Side chains at the interface of a minibinder with CmpD

The target surface covered here is built mostly from loops and helices, with nonpolar side chains lying among polar and charged ones. It belongs to CmpD, a bacterial ATP-binding protein of bicarbonate transport, and a 64-residue minibinder meets it mainly through its first and third helices. All structures and binding effects described here are computed predictions rather than measurements.

Target sequence: MTSLNLSMIEGGRPASRAAAATLDAVAGAGDGAALLTANNLSVVYRTSKGPITAVDNLSLQLGAGEFVSVLGPSGCGKSTLIKVFSGLLKPSGGKALLNGTPIDEPRGDVGIVFQQPTLLPWKTVLDNVLVPIRALGMNVAEGRAKAMELLRLVGLEKFASNYPSELSGGMQQRVGIARGLIHDPALLLMDEPFSALDTMTRDRMSIELQRIWMATRKSALFITHSIAEAVFLSDRIVVMSARPGRIIREVTVNLPRPRTLATLTDPEFTRLCGELRELFDQLVQFD

Starting binder: MSEAEKDRLREMLWLGEIFVKIAKYGGRDPEKVAAAERQHQLTKDAPEITQAGIEKIIELTLAI

Structure prediction before any mutation:
């Protein structure tokens, strides 16, 4: 445990163009290069009741084109990690790097899929997907064409002129995934994207997310408390404890892709889920 | 307001903050960036997060 450090300080550097150029090079290099790196990351919040360590000495790496899940219980510091990797929160200690460049400010090479379908209800499906294009000052005509391609990829092309209230929760989350991808980010951050969905919809969404990811091969960091989602989707799983958030285990998932409903009964899937479940039972028992 | 709706609004505020800051550090129209930043601060300082505050942040950001 390092000494307590100053909390968030506003500031930064425009790095979007340099980060985008670096990202293109890394994406072409294949799986061996680290895209996202956290080195001894610590976050301490200053509160009226004293400092609270949310994340303590956390190190992780995410390779180009790799799908990594962060699996952990409520309160393990997941929103803190998302804020750090999205550039909204400067760590109190350590570093976070994307494509070798420190994450000091929000960057245009990051896409985010939120826990709720965080769609703008007064905008159409198509206009929701286009939000990052407009916000980043990118070409709207080109963005519109790509948005239609992404809507076709997520199976919602026919709903482009519909509004979010006309979609199921699962459909809304697929719009959110398209929005997260529209600006061609280096890194896709997903914060418990299926937690608001019922059980049957979650399985279908895991299959759909895998299909979308395999078609786009973005580096993905998927934060979840669901063991099944983590094992189904990931190349690697990083397990976090809570209070403070620390990495306690790293697991490699050696299941061939594409994964299907049959994978859910594969002995290796079942074995990995059992291993992780035992680990979580031990954590709850001693917390 | 339900916890799910509160979470949705917090995530929309996150989205707005990310895009306003990207526009600021990308050197885009400083008057429009400042207007979006002022609305973001007003929304953060409000006793409760509201959809109207979020809508204004998003529309100001998209106008940059």
């Amino acid at each position: 445990m390092t000494s307590l450090n100053l909390s968030m300080i506003e500031g930064g550097r425009p790095a979007s163009r340099a980060a985008a150029a670096t990202l293109d090079a890394v994406a072409g290099a294949g799986d061996g290069a680290a895209l996202l790196t956290a080195n001894n990351l610590s976050v301490v919040y200053r509160t009226s009741k004293g400092p609270i360590t949310a994340v303590d000495n956390l190190s992780l790496q995410l390779g180009a084109g790799e799908f990594v899940s962060v699996l952990g219980p409520s309160g393990c510091g997941k929103s803190t990690l998302i804020k750090v990797f999205s550039g909204l929160l400067k760590p109190s200690g350590g570093k976070a790097l994307l494509n070798g460049t420190p994450i000091d400010e929000p960057r245009g090479d990051v896409g985010i899929v939120f826990q709720q379908p965080t769609l703008l209800p007064w905008k159409t499906v198509l206009d929701n997907v286009l939000v990052p294009i407009r916000a980043l000052g990118m070409n709207v005509a080109e963005g519109r064409a790509k948005a239609m391609e992404l809507l076709r990829l997520v199976g919602l092309e026919k709903f482009a002129s519909n509004y979010p209230s006309e979609l199921s929760g699962g459909m809304q989350q697929r719009v959110g995934i398209a929005r997260g991808l529209i600006h061609d980010p280096a890194l896709l951050l997903m914060d418990e994207p299926f937690s608001a969905l019922d059980t049957m919809t979650r399985d279908r969404m895991s299959i759909e997310l895998q299909r979308i990811w395999m078609a786009t091969r973005k580096s993905a960091l998927f934060i979840t408390h669901s063991i099944a989602e983590a094992v189904f989707l990931s190349d690697r799983i990083v397990v976090m404890s809570a209070r403070p958030g620390r990495i306690i285990r790293e697991v490699t998932v050696n299941l061939p892709r594409p994964r299907t409903l049959a994978t859910l009964t594969d002995p290796e899937f079942t074995r990995l889920c059992g291993e992780l479940r035992e680990l979580f039972d031990q954590l709850v028992q001693f917390d | 307001m339900s916890e799910a709706e509160k979470d949705r609004l917090r995530e929309m505020l996150w989205l707005g903050e990310i895009f306003v800051k990207i526009a600021k550090y990308g050197g885009r129209d400083p008057e429009k960036v400042a207007a979006a930043e002022r609305q973001h601060q007003l929304t953060k300082d409000a006793p409760e997060i509201t959809q109207a505050g979020i809508e204004k942040i998003i529309e100001l950001t998209l106008a940059i």

Each mutant is compared with its parent, the best design up to that point.

1. What happens when we change aspartate 7 to leucine in the binder's first helix? The substitution is predicted to strengthen binding greatly. Asp7 has no stable partner, whereas Leu7 rests against the target's Gln115 and Gln116, probably burying surface that a short, charged side chain leaves open. This mutant becomes the parent.

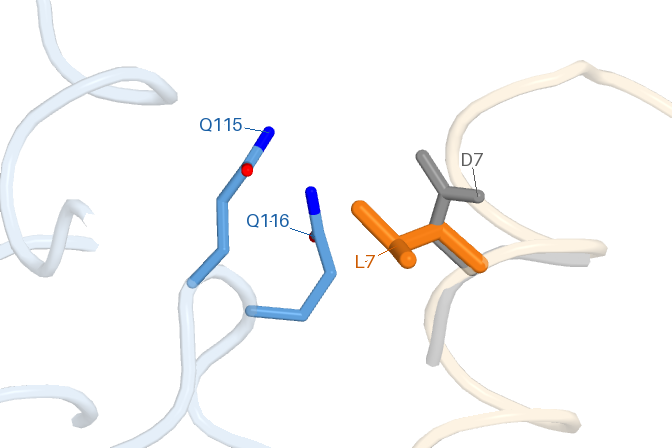
Aspartate 7 to leucine beside Gln115 and Gln116, with the old side chain gray, the new one orange and target residues blue. Each close-up shows one of several predicted models, with close polar atoms joined by dashes; the text goes by what most predictions agree on, which may be fewer bonds.

2. How does isoleucine 58 to leucine fare in the third helix? It is predicted to bind worse, so the parent stays. Ile58 touches the target's Leu120 and Trp122, while Leu58 reaches only Leu120. The two are isomers, which suggests that shape matters here, though the lost contact alone need not be the cause.

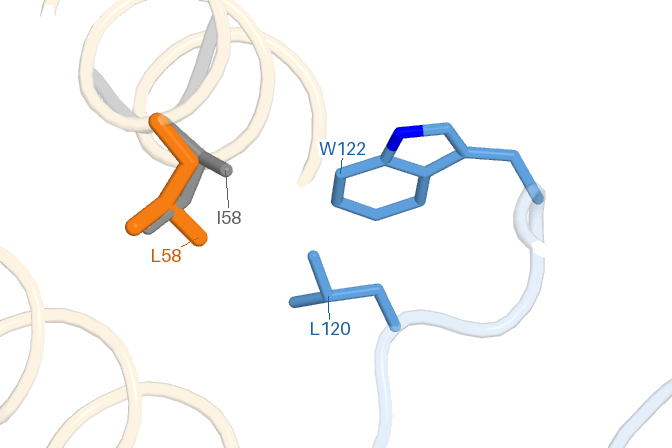
Isoleucine 58 to leucine, with the target's Leu120 and Trp122.

3. What about glycine 26 to glutamine, at the end of the first helix? This is predicted to be beneficial and is carried forward. Glycine makes no lasting contact, and Gln26 only grazes the target's Leu136. So light a touch explains little, but glutamine also favors a helix more than glycine does, which may help.

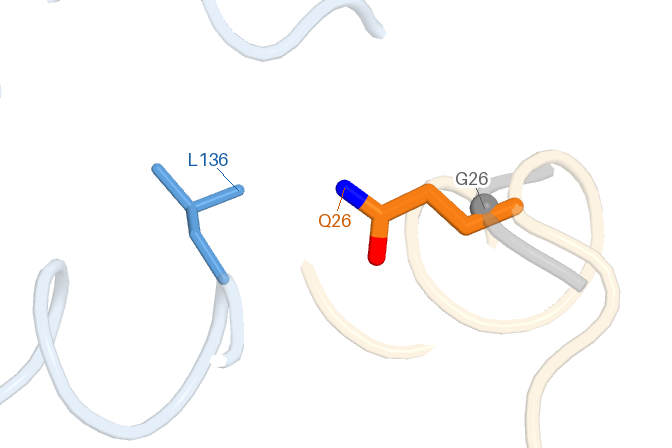
Glycine 26 to glutamine near the target's Leu136.

4. In the binder's adjoining loop, what does arginine 28 to tyrosine do? The mutant is expected to be a much weaker binder and is set aside. Arg28 hydrogen-bonds to the backbone of the target's Ala135; Tyr28 instead bonds to the backbone of Leu136 and leans on that residue. Binder Ile58 also loses touch with Trp122. A flexible, positive side chain may suit the backbone carbonyls at this target helix's end better than a rigid ring.

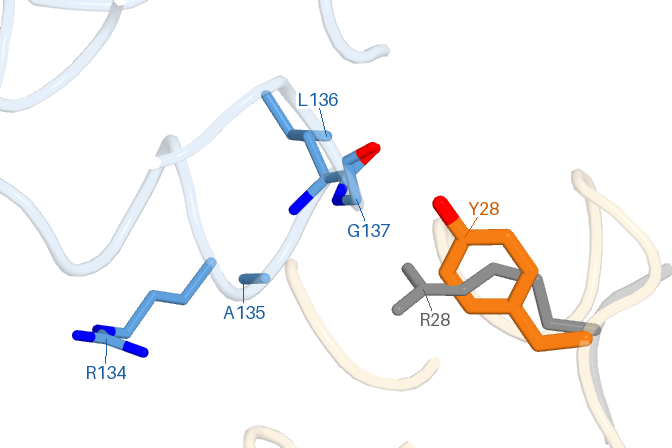
Arginine 28 to tyrosine, with target residues Arg134 through Gly137.

5. Suppose we combine tryptophan 14 to aspartate in the first helix with glutamate 55 to lysine in the third? The pair is predicted to strengthen binding, and both enter the parent. Trp14 lies against the target's Lys83, Leu88 and Phe114; Asp14 keeps Leu88, gives up Phe114 and forms a salt bridge with Lys83. Position 55 touches the target's Trp122 either way, and binder Gln51 gains contact with Pro121. The salt bridge may contribute, but neither substitution is tested alone, so neither can take the credit.

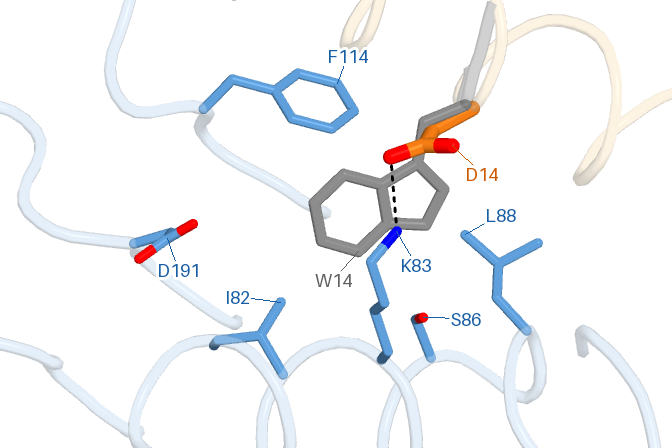
Tryptophan 14 to aspartate among target residues including Lys83, Leu88 and Phe114.

6. What follows from isoleucine 18 to proline in the first helix? It is predicted to be strongly deleterious, and Ile18 stays. Isoleucine sits against the target's Leu88 and Pro106, whereas the proline mutant cannot be placed reliably on the target. Proline lacks the backbone amide hydrogen a helix needs, so it probably distorts the segment carrying most of the interface.

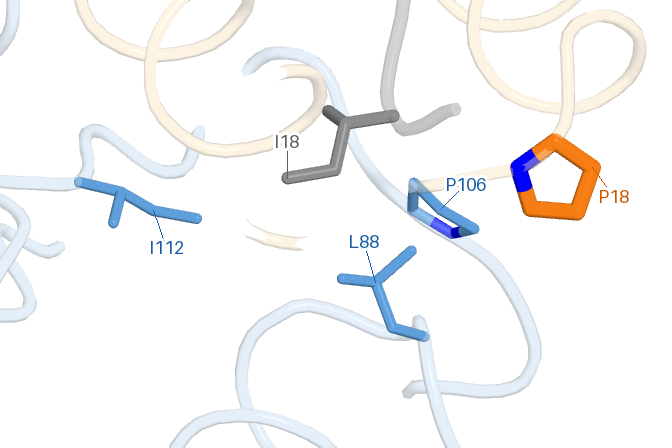
Isoleucine 18 to proline, overlaid on the parent's pose, with the target's Leu88, Pro106 and Ile112.

7. What if leucine 7 to isoleucine comes with glutamine 51 to glutamate in the third helix? Together they are predicted to be neutral, and neither is kept. Ile7 retains the target's Gln116 but loses Gln115, while Glu51 retains Trp122 but loses Pro121. Those contacts seem dispensable, although opposing effects could be cancelling.

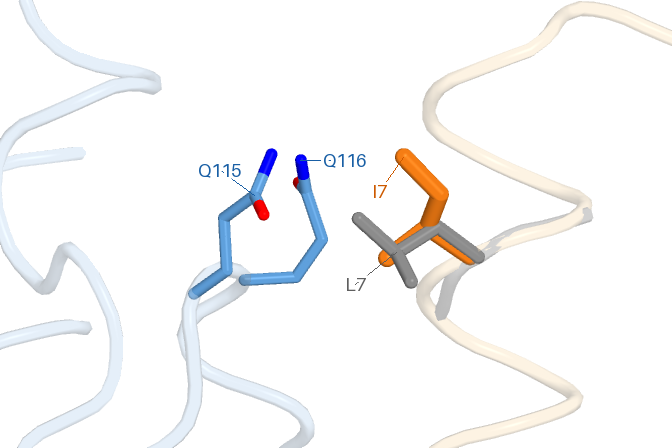
Leucine 7 to isoleucine in the double mutant, beside the target's Gln115 and Gln116.

8. How does leucine 15 to isoleucine compare, midway along the first helix? It is predicted to bind about as well, leaving the parent unchanged. Both side chains meet the target's Phe114, which apparently accepts either branching pattern.

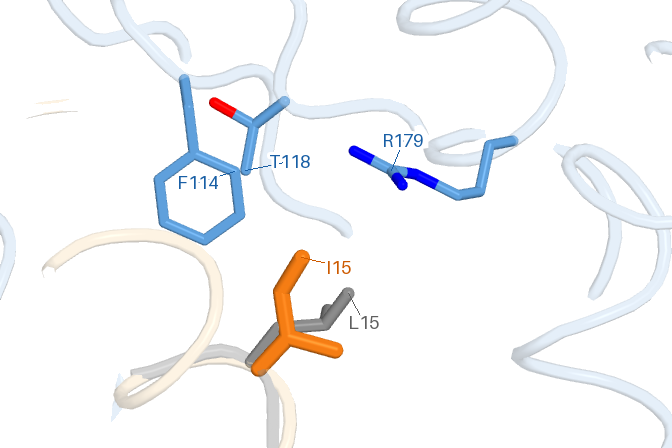
Leucine 15 to isoleucine, with the target's Phe114, Thr118 and Arg179.

9. One turn earlier, what is the effect of glutamate 11 to glutamine? Predicted binding hardly changes, and Glu11 remains. Both residues touch the target's Phe114 and hydrogen-bond to the backbone of Gln115 and Gln116. Glutamine removes a negative charge near the target's Asp191, but loses the hydrogen bond to Thr118 and packing against Gln116 and Thr118; binder Asp14 meanwhile gains Phe114. The gains and losses may balance.

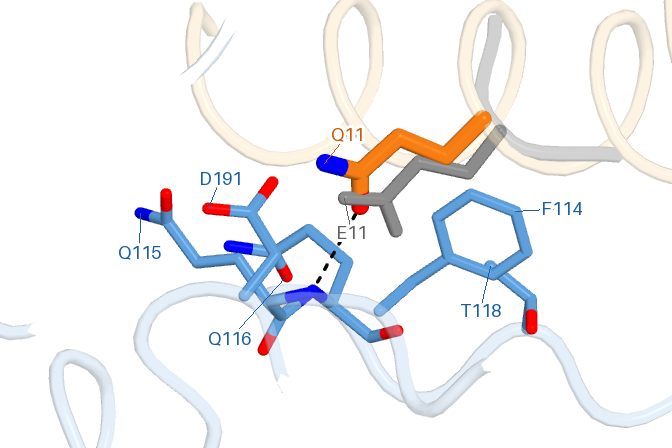
Glutamate 11 to glutamine amid the target's Phe114, Gln115, Gln116, Thr118 and Asp191.

10. And leucine 7 to isoleucine on its own? This is predicted to be neutral, so Leu7 stays. Again the target's Gln115 is released and Gln116 retained. By comparison, the glutamate at position 51 in the seventh mutant probably has little effect either.

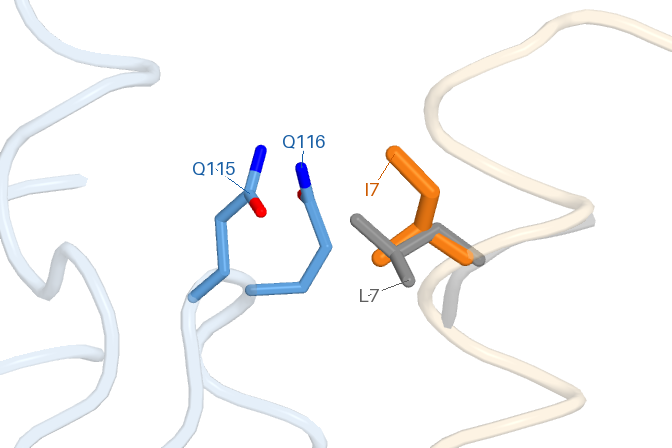
Leucine 7 to isoleucine alone, beside the target's Gln115 and Gln116.

11. What do we get from leucine 15 to valine? It is predicted to weaken binding and is dropped. Val15 still reaches the target's Phe114, but its binder neighbors adjust: Glu11 loses its hydrogen bond to Thr118 and its packing with Gln116 and Thr118 while gaining Gln115, and Asp14 gains Phe114. Since isoleucine is tolerated, valine's smaller size is a likelier cause than its branching.

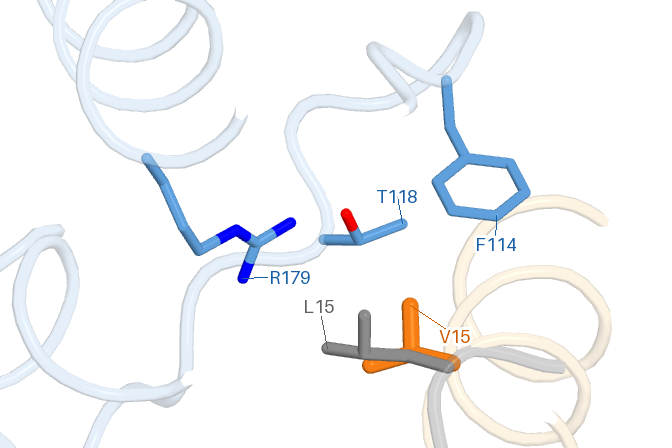
Leucine 15 to valine, with the target's Phe114, Thr118 and Arg179.

12. Where does leucine 15 to tyrosine leave us? The mutant is expected to be a comparable binder, and the parent stands. Tyr15 keeps the target's Phe114, adds Val131 and Arg179, and hydrogen-bonds to that arginine. These extra contacts do not explain the unchanged outcome; perhaps burying a hydroxyl offsets them.

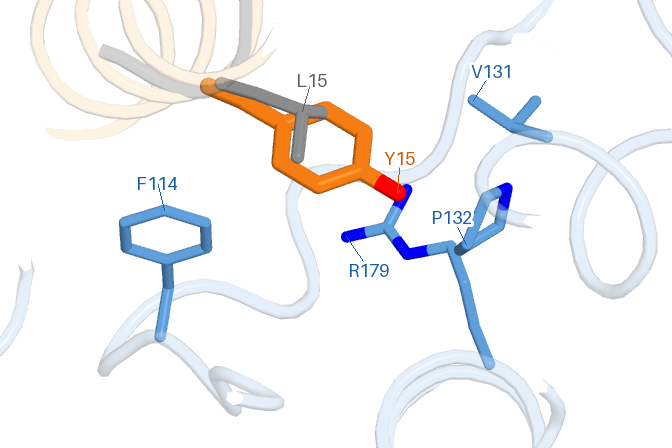
Leucine 15 to tyrosine among the target's Phe114, Val131, Pro132 and Arg179.

13. What comes of arginine 8 to histidine, early in the first helix? It is predicted to be neutral and is not adopted. Contact shifts from the target's Gln116 to Thr118, and binder Gln51 loses Pro121. The exchange appears roughly even.

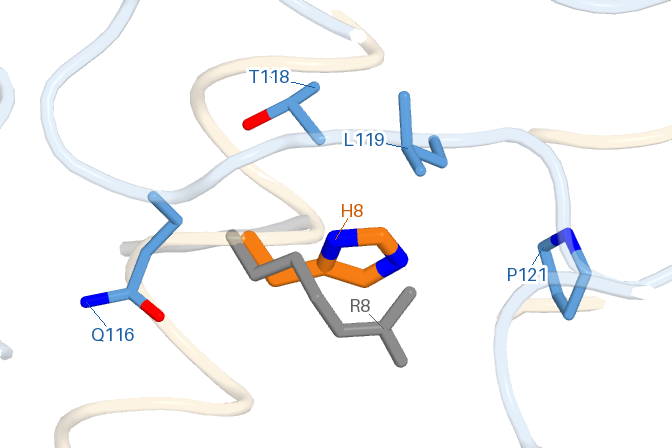
Arginine 8 to histidine near the target's Gln116, Thr118, Leu119 and Pro121.

14. How does the design respond to isoleucine 58 to phenylalanine? It is predicted to bind better, and the substitution is kept. Like leucine, Phe58 holds the target's Leu120 without Trp122, so that loss cannot by itself decide the outcome. Elsewhere, binder Leu62 gains Val131, Arg8 gains Thr118, and Glu11 gains packing with Gln115 while losing its hydrogen bond to Thr118. The larger ring may seat both helices more favorably.

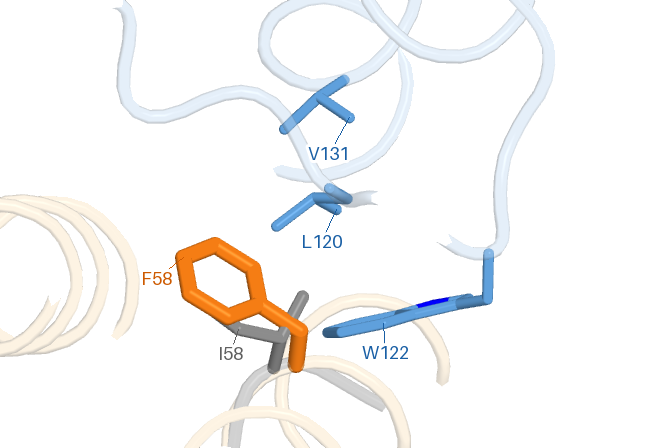
Isoleucine 58 to phenylalanine, with the target's Leu120, Trp122 and Val131.

The best design overall carries Leu7, Asp14, Gln26, Lys55 and Phe58, and is predicted to bind far better than the start, with a confidently modelled interface.

Its sequence: MSEAEKLRLREMLDLGEIFVKIAKYQGRDPEKVAAAERQHQLTKDAPEITQAGIKKIFELTLAI

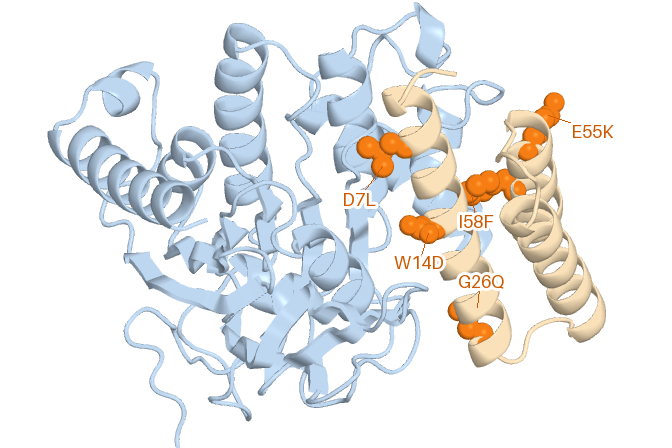
The final complex, with the target pale blue, the binder pale orange and side chains that differ from the start as orange spheres.

What, then, does this target want from a binder? Along the first helix, the predictions favor leucine or isoleucine at position 7 against the target's Gln116, a side chain larger than valine at 15 against Phe114, and glutamate or glutamine at 11 to bond with the target backbone. In the third helix they favor phenylalanine at 58, on the target's Leu120. They also favor binder Gln26, which in the final model hydrogen-bonds to the backbone of Leu136, and Arg28 nearby. Asp14 and Lys55 are supported only as a pair, and the salt bridge to Lys83 is absent from the final model. Binder Met12, Ile18, Phe19, Ile22 and Leu62 supply further nonpolar contact, though of these only Ile18 is varied.

The predictions argue against proline at 18 and tyrosine at 28, against returning to aspartate at 7, and less strongly against valine at 15 and leucine at 58.